# An antibody Fv against a DUF960 protein, mutant by mutant

The starting design is an antibody Fv that sits against a DUF960 domain-containing protein from Eubacteriales, mainly through its heavy-chain loops CDR-H2 and CDR-H3.

Target sequence: MKKIERYMTRGIQADVPMEIQLFLWELQTGIRKSNKEIDYLQVYDLIIEEGQQKIRHTSEEPEYEKEYVIQVEEPMTAKIYIIEDDYGDKLVETMLLAEEY

Starting design: VH: QVQLVQSGAEVKKPGESLKISCKGSGYDATLKEIGWVRQKPGKGLEWVGIIMVRGLVTRYSPSFQGLVTFSADKSSSTAYLQWSSLQASDTAIYYCARVMFQGDNHIFSVWGQGTTVTVSS VL: QSVLTQPPSASGTPGQRVTISCSGGSSNIGIFAVNWYQQLPATAPKLLIYNNDERPSGVSDRFSGSKSGTSASLAISGLQSVDEADYFCAASDSISNAVLFGGGTKLTVL

Computed backbone of the complex, before any changes:
Amino acid sequence: MKKIERYMTRGIQADVPMEIQLFLWELQTGIRKSNKEIDYLQVYDLIIEEGQQKIRHTSEEPEYEKEYVIQVEEPMTAKIYIIEDDYGDKLVETMLLAEEY
Amino acid sequence: QVQLVQSGAEVKKPGESLKISCKGSGYDATLKEIGWVRQKPGKGLEWVGIIMVRGLVTRYSPSFQGLVTFSADKSSSTAYLQWSSLQASDTAIYYCARVMFQGDNHIFSVWGQGTTVTVSS
Amino acid sequence: QSVLTQPPSASGTPGQRVTISCSGGSSNIGIFAVNWYQQLPATAPKLLIYNNDERPSGVSDRFSGSKSGTSASLAISGLQSVDEADYFCAASDSISNAVLFGGGTKLTVL
């Protein structure tokens, strides 16, 4: 079982509230625990609905889609990626804004 | 274990179009992030840009924006670099490389052998 | 425009320790990690050091990297004739949103 290291870009650090960052990491952990293999690209679409944070989590292969609505202090609109890379002795997951790609 | 195999050398005239390829081999050949790097004769390395094959998302170096186009074919595990109109200044070796991320760091972990493009009248 | 500056050449004799510098600024090396690439004559570049000081599998421990402030350094100990190559540093840059490569250092083993 390879270690997983997690990183984020400057845009995530500057623009994405910690509550949202932590929730996305929990979703990433959850999909990995529930599945033997997941897509190397996980997409999170963040939308504000009625003062609440809506998050649409999708990936392409295997196909996955799930929506969440959570209460956070600073709801936001963004498209966020978590990209997995295999370094051989470890896996690295990077959270980034889609516009930073 | 992953290898990137690039298409063969090209000799072209100014104004001609060209599309060169970068094919992944092995099971992990479902290309992830592919970066393109140019090296003019006797010069250093220049970042051309990157494509994420899963979503066909591209980012070009400002120096190359509008001059080249990246594309990919998931079924053949092949990424492409394309010019609509070559110029003599495009003469160079073009490398593709698998890119791994760690935060903002772009790590070019595995490199293709390069495609030599020669553009002369 | 932001650039990474390397000496154009370096030299040493077999067995010596040689360092190659890479100088940048606050928008790149000052906040982002540095990678190093080795390009042997007439070959593709090869990843040598990533994230300032990490070696990929298969790279000799004679190669080491470090970073301080806005500068990075590649060190090669126990210099061998097979180390004769071009060496490039690289880092992301927050101003251009691009990857910068240094101009390269040609290492000659005398």

All structures and binding outcomes described here come from computational prediction, and none has been measured. Binder residues carry the prefix H: or L: for the heavy or light chain, and target residues have no prefix. Numbering is sequential along each chain and follows no antibody scheme.

In CDR-H2, H:Arg54 forms salt bridges with the target's Asp39 and Glu61, while H:Met52 lies among Tyr40, Leu41, Tyr81, Ile83 and the terminal Tyr101. CDR-H3 crosses the target's strands, making backbone hydrogen bonds to Asp85, Tyr87 and Thr94. The light chain touches Arg10 and Tyr87.

Each mutant is made from, and compared with, the parent sequence, meaning the best design so far.

## 1. H:F101R

Might the H:F101R mutant be expected to bind the target more poorly? Yes, far poorer binding is expected.

H:Phe101, in CDR-H3, rests against Ile83 and Tyr101 while its backbone bonds to Asp85 and Tyr87. With a flexible, charged arginine replacing the ring, the binder cannot be placed reliably on the target. The starting interface seems to depend on this hydrophobic contact. The parent sequence stays as it is.

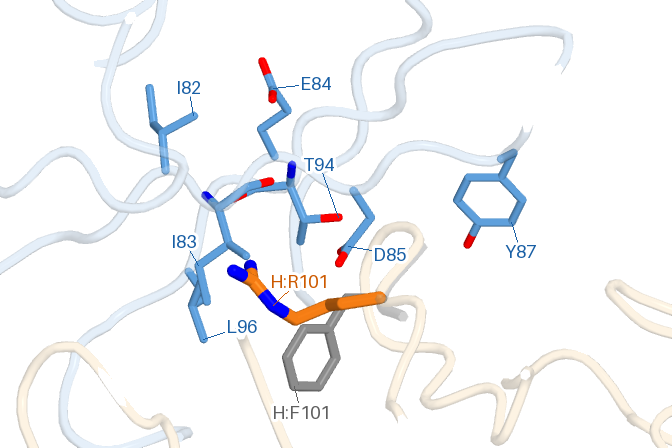
H:F101R is overlaid on the parent's pose near Ile83, Asp85 and Tyr87, with the old side chain gray, the new one orange and target residues blue. In every panel, a dashed line is a polar contact in that particular model; the discussion ignores those that don't recur across predictions.

## 2. H:R54K and L:S94N

Does H:R54K with L:S94N leave binding unchanged? Yes, predicted binding is about the same.

H:Lys54 keeps the salt bridges to Asp39 and Glu61 and adds one to Glu60, but loses the backbone hydrogen bond to Tyr40. Nearby, H:Met52 loses contact with Ile83. In CDR-L3, L:Asn94 only grazes Arg10, where serine had no lasting contact. Either positive side chain appears to suit the acidic loops facing position H:54. Neither mutation is kept.

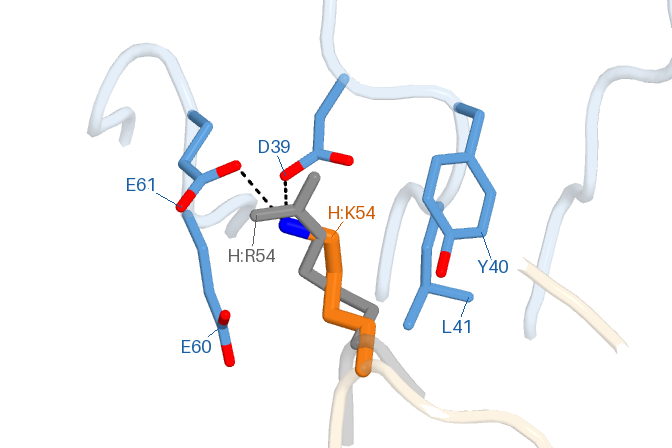
H:R54K is shown with Asp39, Tyr40, Leu41, Glu60 and Glu61.

## 3. H:M100S and H:Q102V

Does the mutant carrying H:M100S and H:Q102V enhance binding to the target? No, it is predicted to reduce binding.

In CDR-H3, H:Gln102 hydrogen-bonds to Tyr7 and lies against Tyr7 and Val92. Valine touches Tyr7 and Tyr87, but its side chain cannot form that bond. H:Ser100 still meets Asp85 and Tyr87, though with less surface to offer than methionine, and H:Met52 loses Ile83. The missing bond, the smaller side chain or both could be responsible. The parent sequence stands.

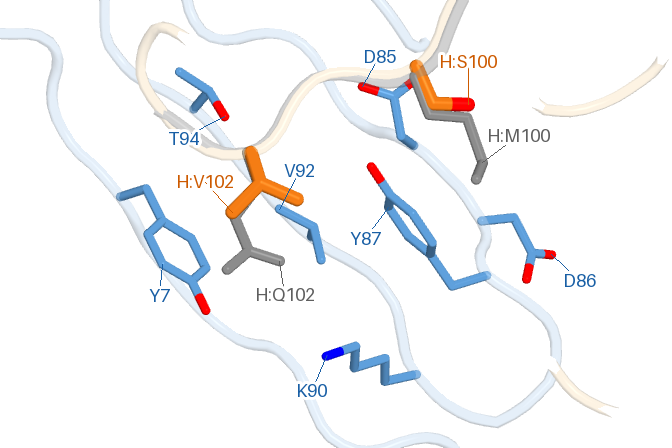
H:Q102V and H:M100S are shown with Tyr7, Asp85, Tyr87 and Val92.

## 4. H:K32R and H:R54K

Might the mutant with H:K32R and H:R54K be expected to bind more poorly? No; it should bind better.

In CDR-H1, H:Arg32 leans on Tyr40 as lysine did. H:Lys54 retains the salt bridges to Asp39 and Glu61 but gives up the backbone bond to Tyr40, and H:Arg59 loses its hydrogen bond to the backbone of Tyr101. These contacts do not explain the gain. Mutant 2 also carried H:R54K without benefit, which hints at a role for H:Arg32, but neither mutant isolates it. Both mutations enter the parent sequence.

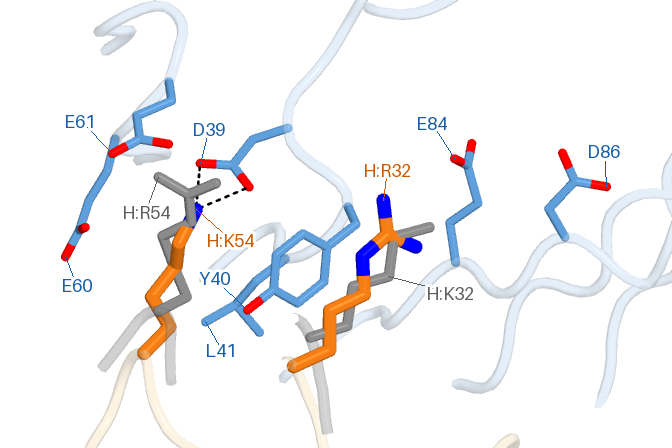
H:R54K and H:K32R are shown with Asp39, Tyr40, Glu60, Glu61 and Glu84.

## 5. L:S94R

Does L:S94R leave binding unchanged? Yes, it is essentially unchanged in the prediction.

Serine and arginine alike only brush Arg10 from this CDR-L3 position, which is probably too peripheral for size or charge to matter much. H:Arg59 regains its bond to the backbone of Tyr101, with no evident benefit. The mutation is not carried forward.

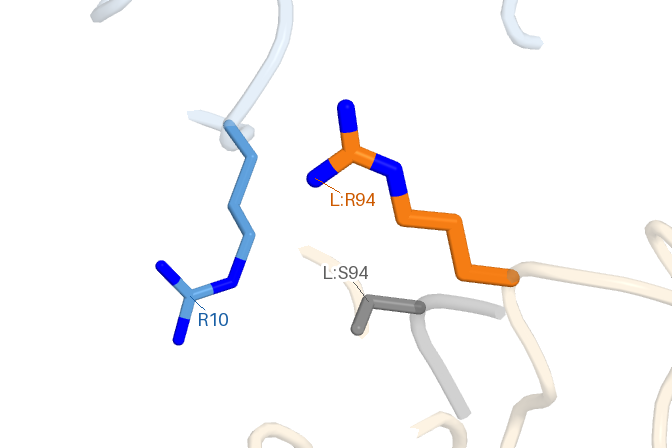
L:S94R is shown beside Arg10.

## 6. H:R32M and H:Q102N

Does combining H:R32M with H:Q102N enhance binding? No, it greatly reduces predicted binding.

The mutant settles into no dependable arrangement on the target, so only the parent's contacts offer clues. Methionine removes the positive charge from a residue lying against Tyr40, in an acidic neighbourhood. Asparagine keeps the amide of H:Gln102 but is one carbon shorter, and may fail to reach Tyr7. The two effects cannot be separated, and both mutations are dropped.

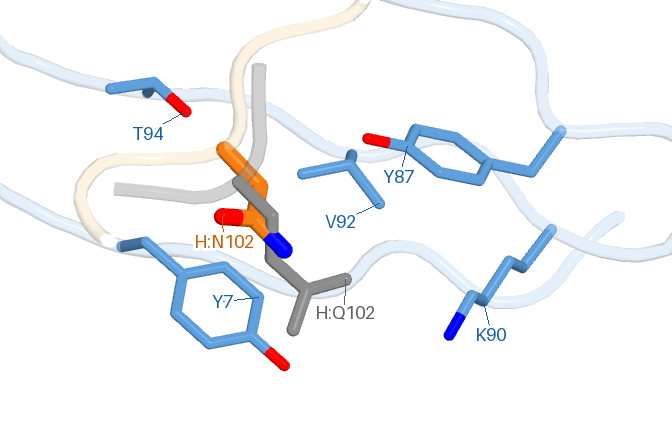
H:Q102N is overlaid on the parent's pose near Tyr7, Tyr87, Val92 and Thr94.

## 7. H:G55L and H:V57L

Might H:G55L together with H:V57L be expected to weaken binding? No; this mutant should bind better.

H:Gly55 has no side chain and makes no lasting contact, whereas H:Leu55 reaches Leu41 and Tyr81 on the target's strands. H:Leu57 keeps valine's contact with Tyr101 and extends to Tyr81. Together, these CDR-H2 leucines plausibly bury a hydrophobic patch that was only partly covered.

Other contacts shift too. H:Arg32 gains a hydrogen bond to the backbone of Glu84, and H:Lys54 takes over the Glu60 salt bridge from the framework residue H:Lys74. H:Glu33 loses touch with Tyr101, and H:Met52 with Leu41. Both leucines join the parent sequence.

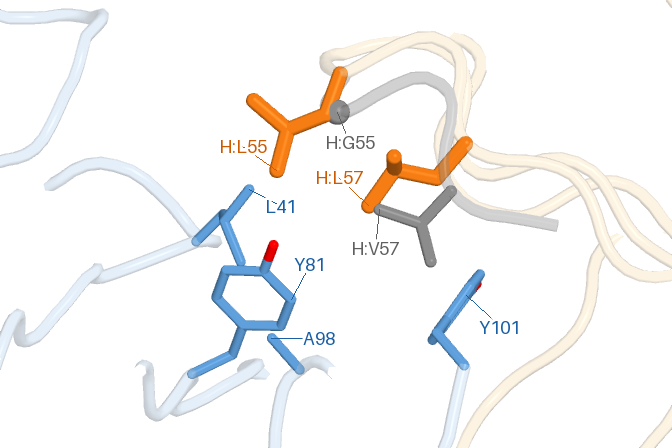
H:V57L and H:G55L are shown with Leu41, Tyr81, Ala98 and Tyr101.

## 8. H:F101R

Does H:F101R leave the binding of the present parent unchanged? No, predicted binding goes up.

H:Arg101 keeps the backbone bonds to Asp85 and Tyr87 and the contact with Tyr101, while giving up phenylalanine's contacts with Ile83 and Thr94. H:Glu33 now touches and hydrogen-bonds to Tyr101, and H:Met52 returns to Leu41.

The same mutation was very damaging in mutant 1, but the parent has since changed at H:32, H:54, H:55 and H:57. Perhaps the added CDR-H2 packing makes the ring dispensable, letting a positive charge complement the acidic surroundings, although H:Arg101 shows no salt bridge. A substitution's effect can reverse when the rest of the interface changes. H:F101R enters the parent sequence.

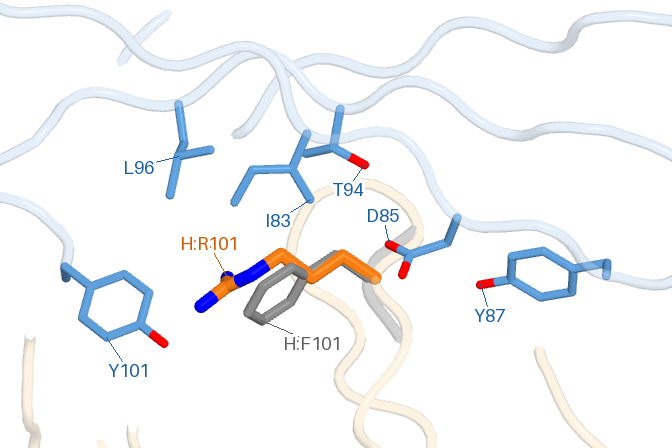
H:F101R is shown with Ile83, Asp85, Tyr87, Thr94 and Tyr101.

## 9. H:R32K

Does the H:R32K mutant enhance binding? No, computed binding is about the same.

H:Arg32 now has a salt bridge with Glu84 as well as the hydrogen bond to its backbone. Lysine loses both and keeps only the contact with Tyr40. The Glu84 interactions therefore seem to add little here, which also cautions against crediting arginine alone for mutant 4. The parent sequence retains H:Arg32.

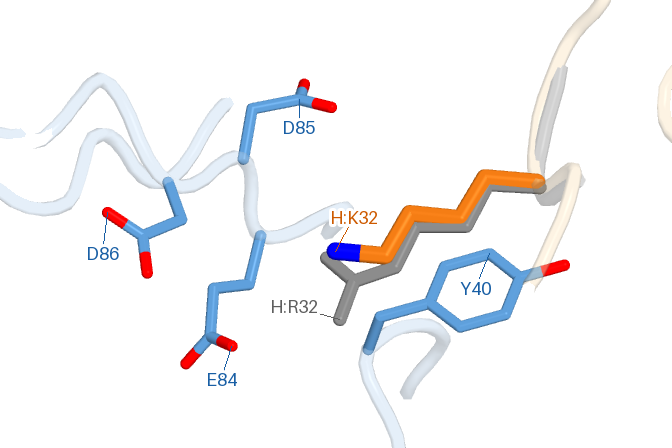
H:R32K is shown with Tyr40, Glu84, Asp85 and Asp86.

## 10. H:M100S and H:Q102V

Might H:M100S and H:Q102V be expected to make the present parent bind more poorly? Yes, poorer binding is expected.

H:Ser100 again keeps methionine's partners, Asp85 and Tyr87. This time H:Val102 touches Val92 as well as Tyr7 and Tyr87, but the Tyr7 hydrogen bond is still lost. Elsewhere, H:Ile50 gains contact with Tyr101, and one like-charge pairing (H:Glu33 with Asp85) gives way to another (L:Glu54 with Glu5). The missing bond and the smaller residue at H:100 are shared with mutant 3, making them the likelier causes. Neither mutation is kept.

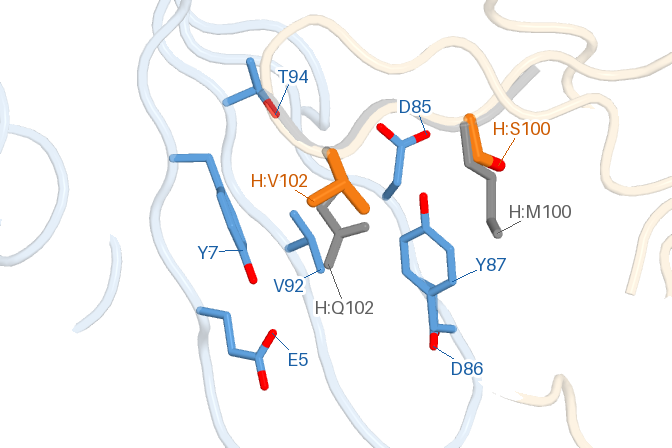
H:Q102V and H:M100S are shown with Glu5, Tyr7, Asp85, Tyr87 and Val92.

## 11. H:I51L and H:L57F

Does H:I51L with H:L57F leave binding unchanged? No, modelled binding goes down.

Position H:51 only skims Tyr101 with either side chain, and H:Phe57 meets Tyr81 and Tyr101 just as leucine does, so the contacts leave the decline unexplained. A rigid ring may fit less well against the tyrosines, or the altered branching at H:51 may disturb CDR-H2. The parent sequence stands.

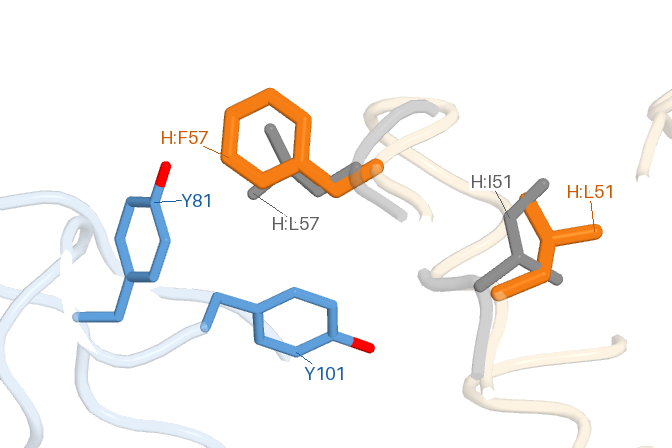
H:L57F and H:I51L are shown with Tyr81 and Tyr101.

## 12. H:L57V and H:M100K

Does the mutant carrying H:L57V and H:M100K enhance binding? No, it is predicted to reduce binding sharply.

No trustworthy complex emerges. In the parent, H:Leu57 contacts Tyr81 and Tyr101, and H:Met100 lies against Asp85 and Tyr87. Earlier parents docked with H:Val57, so suspicion falls more on H:Lys100, whose charge may be costly to bury even near Asp85. This remains an inference, since the mutations come together. Both are discarded.

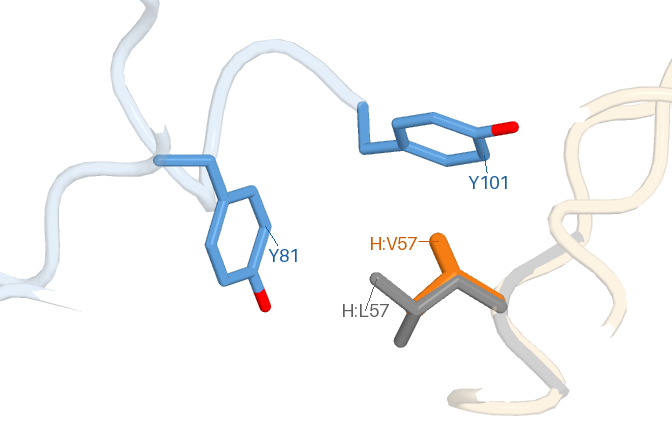
H:L57V is overlaid on the parent's pose beside Tyr81 and Tyr101.

## 13. L:I31E

Might the L:I31E mutant be expected to bind more poorly? No; predicted binding is similar.

In CDR-L1, L:Ile31 rests against Arg10. Glutamate preserves that contact and adds a salt bridge. At the rim of an interface, such a pair may gain little more than it costs to strip water from the charges. The parent sequence keeps isoleucine.

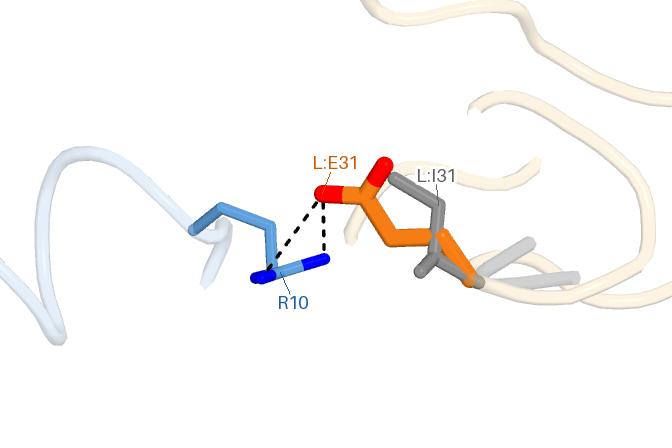
L:I31E is shown beside Arg10.

## 14. H:Q102P and H:D104E

Does H:Q102P with H:D104E leave binding unchanged? No, predicted binding falls steeply.

H:Pro102 still touches Tyr7 but loses the hydrogen bond and the Val92 contact. H:Glu104 keeps aspartate's contacts with Thr9 and the Arg10 backbone and adds a salt bridge to Arg10, while remaining near the like-charged Glu100.

Tyr87 loses both its bond from the H:Arg101 backbone and its contact with H:Ile107. New bonds from H:Arg101 to Thr94 and from H:Arg59 to Tyr101 apparently do not compensate. Proline's constrained backbone may reshape CDR-H3, though H:D104E could also contribute. Neither mutation is kept.

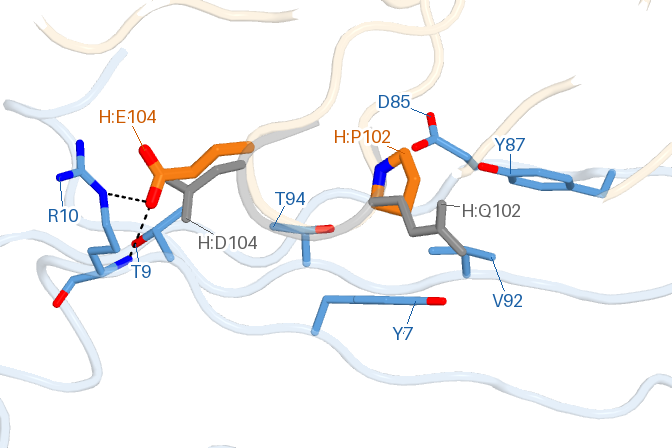
H:Q102P and H:D104E are shown with Tyr7, Thr9, Arg10, Tyr87 and Val92.

## 15. H:V53M and H:K54R

Does combining H:V53M with H:K54R enhance binding? No, binding is expected to be essentially unaltered.

Neither valine nor methionine at H:53 engages the target consistently. H:Arg54 keeps the salt bridges to Asp39 and Glu61, while those to Glu60 from H:54 and H:Lys74 disappear. Pairing with Glu60 thus appears dispensable, and either basic residue seems to serve at H:54. The parent sequence is retained.

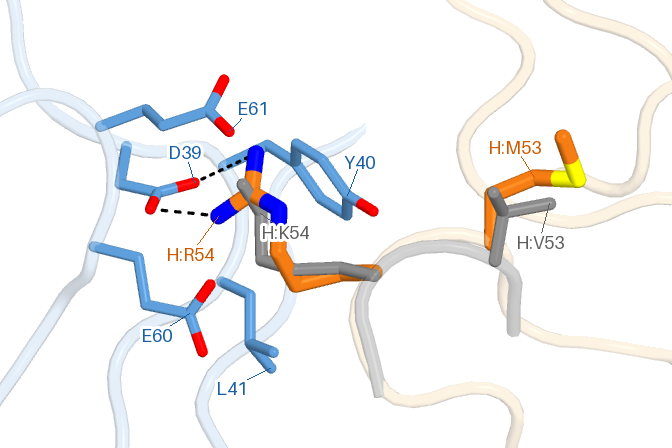
H:K54R and H:V53M are shown with Asp39, Tyr40, Leu41, Glu60 and Glu61.

## What this target wants from a binder

The best design overall is mutant 8, which carries H:K32R, H:R54K, H:G55L, H:V57L and H:F101R. It is predicted to bind far better than the starting design, and its interface is modelled with confidence.

Final design: VH: QVQLVQSGAEVKKPGESLKISCKGSGYDATLREIGWVRQKPGKGLEWVGIIMVKLLLTRYSPSFQGLVTFSADKSSSTAYLQWSSLQASDTAIYYCARVMRQGDNHIFSVWGQGTTVTVSS VL: QSVLTQPPSASGTPGQRVTISCSGGSSNIGIFAVNWYQQLPATAPKLLIYNNDERPSGVSDRFSGSKSGTSASLAISGLQSVDEADYFCAASDSISNAVLFGGGTKLTVL

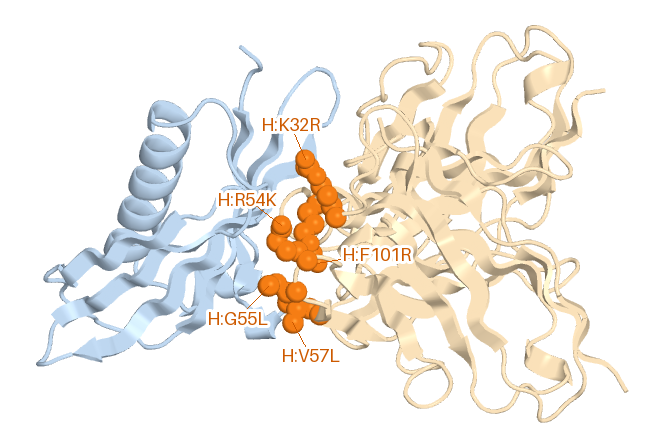
The whole final complex is shown with the target pale blue, the binder pale orange and the side chains that differ from the start as orange spheres.

The predictions favor a hydrophobic CDR-H2 surface over Leu41, Tyr81, Ile83 and Tyr101, supplied by H:Met52 and the leucines at H:55 and H:57. Beside it, lysine or arginine suits H:54, facing Asp39 and Glu61, and either also suits H:32, against Tyr40.

In CDR-H3, they favor keeping the backbone bonds to Asp85, Tyr87 and Thr94, with methionine at H:100 against Tyr87 and glutamine at H:102 bonding to Tyr7. Arginine is preferred to phenylalanine at H:101 only in the parent with the revised CDR-H1 and CDR-H2.

The changes to avoid were mostly seen in pairs, so individual blame is uncertain. They are serine or lysine at H:100, valine, asparagine or proline at H:102, methionine at H:32, and H:L57F with H:I51L. Extra salt bridges to Arg10, Glu60 or Glu84 bring no clear predicted gain, nor do the changes tried at L:94.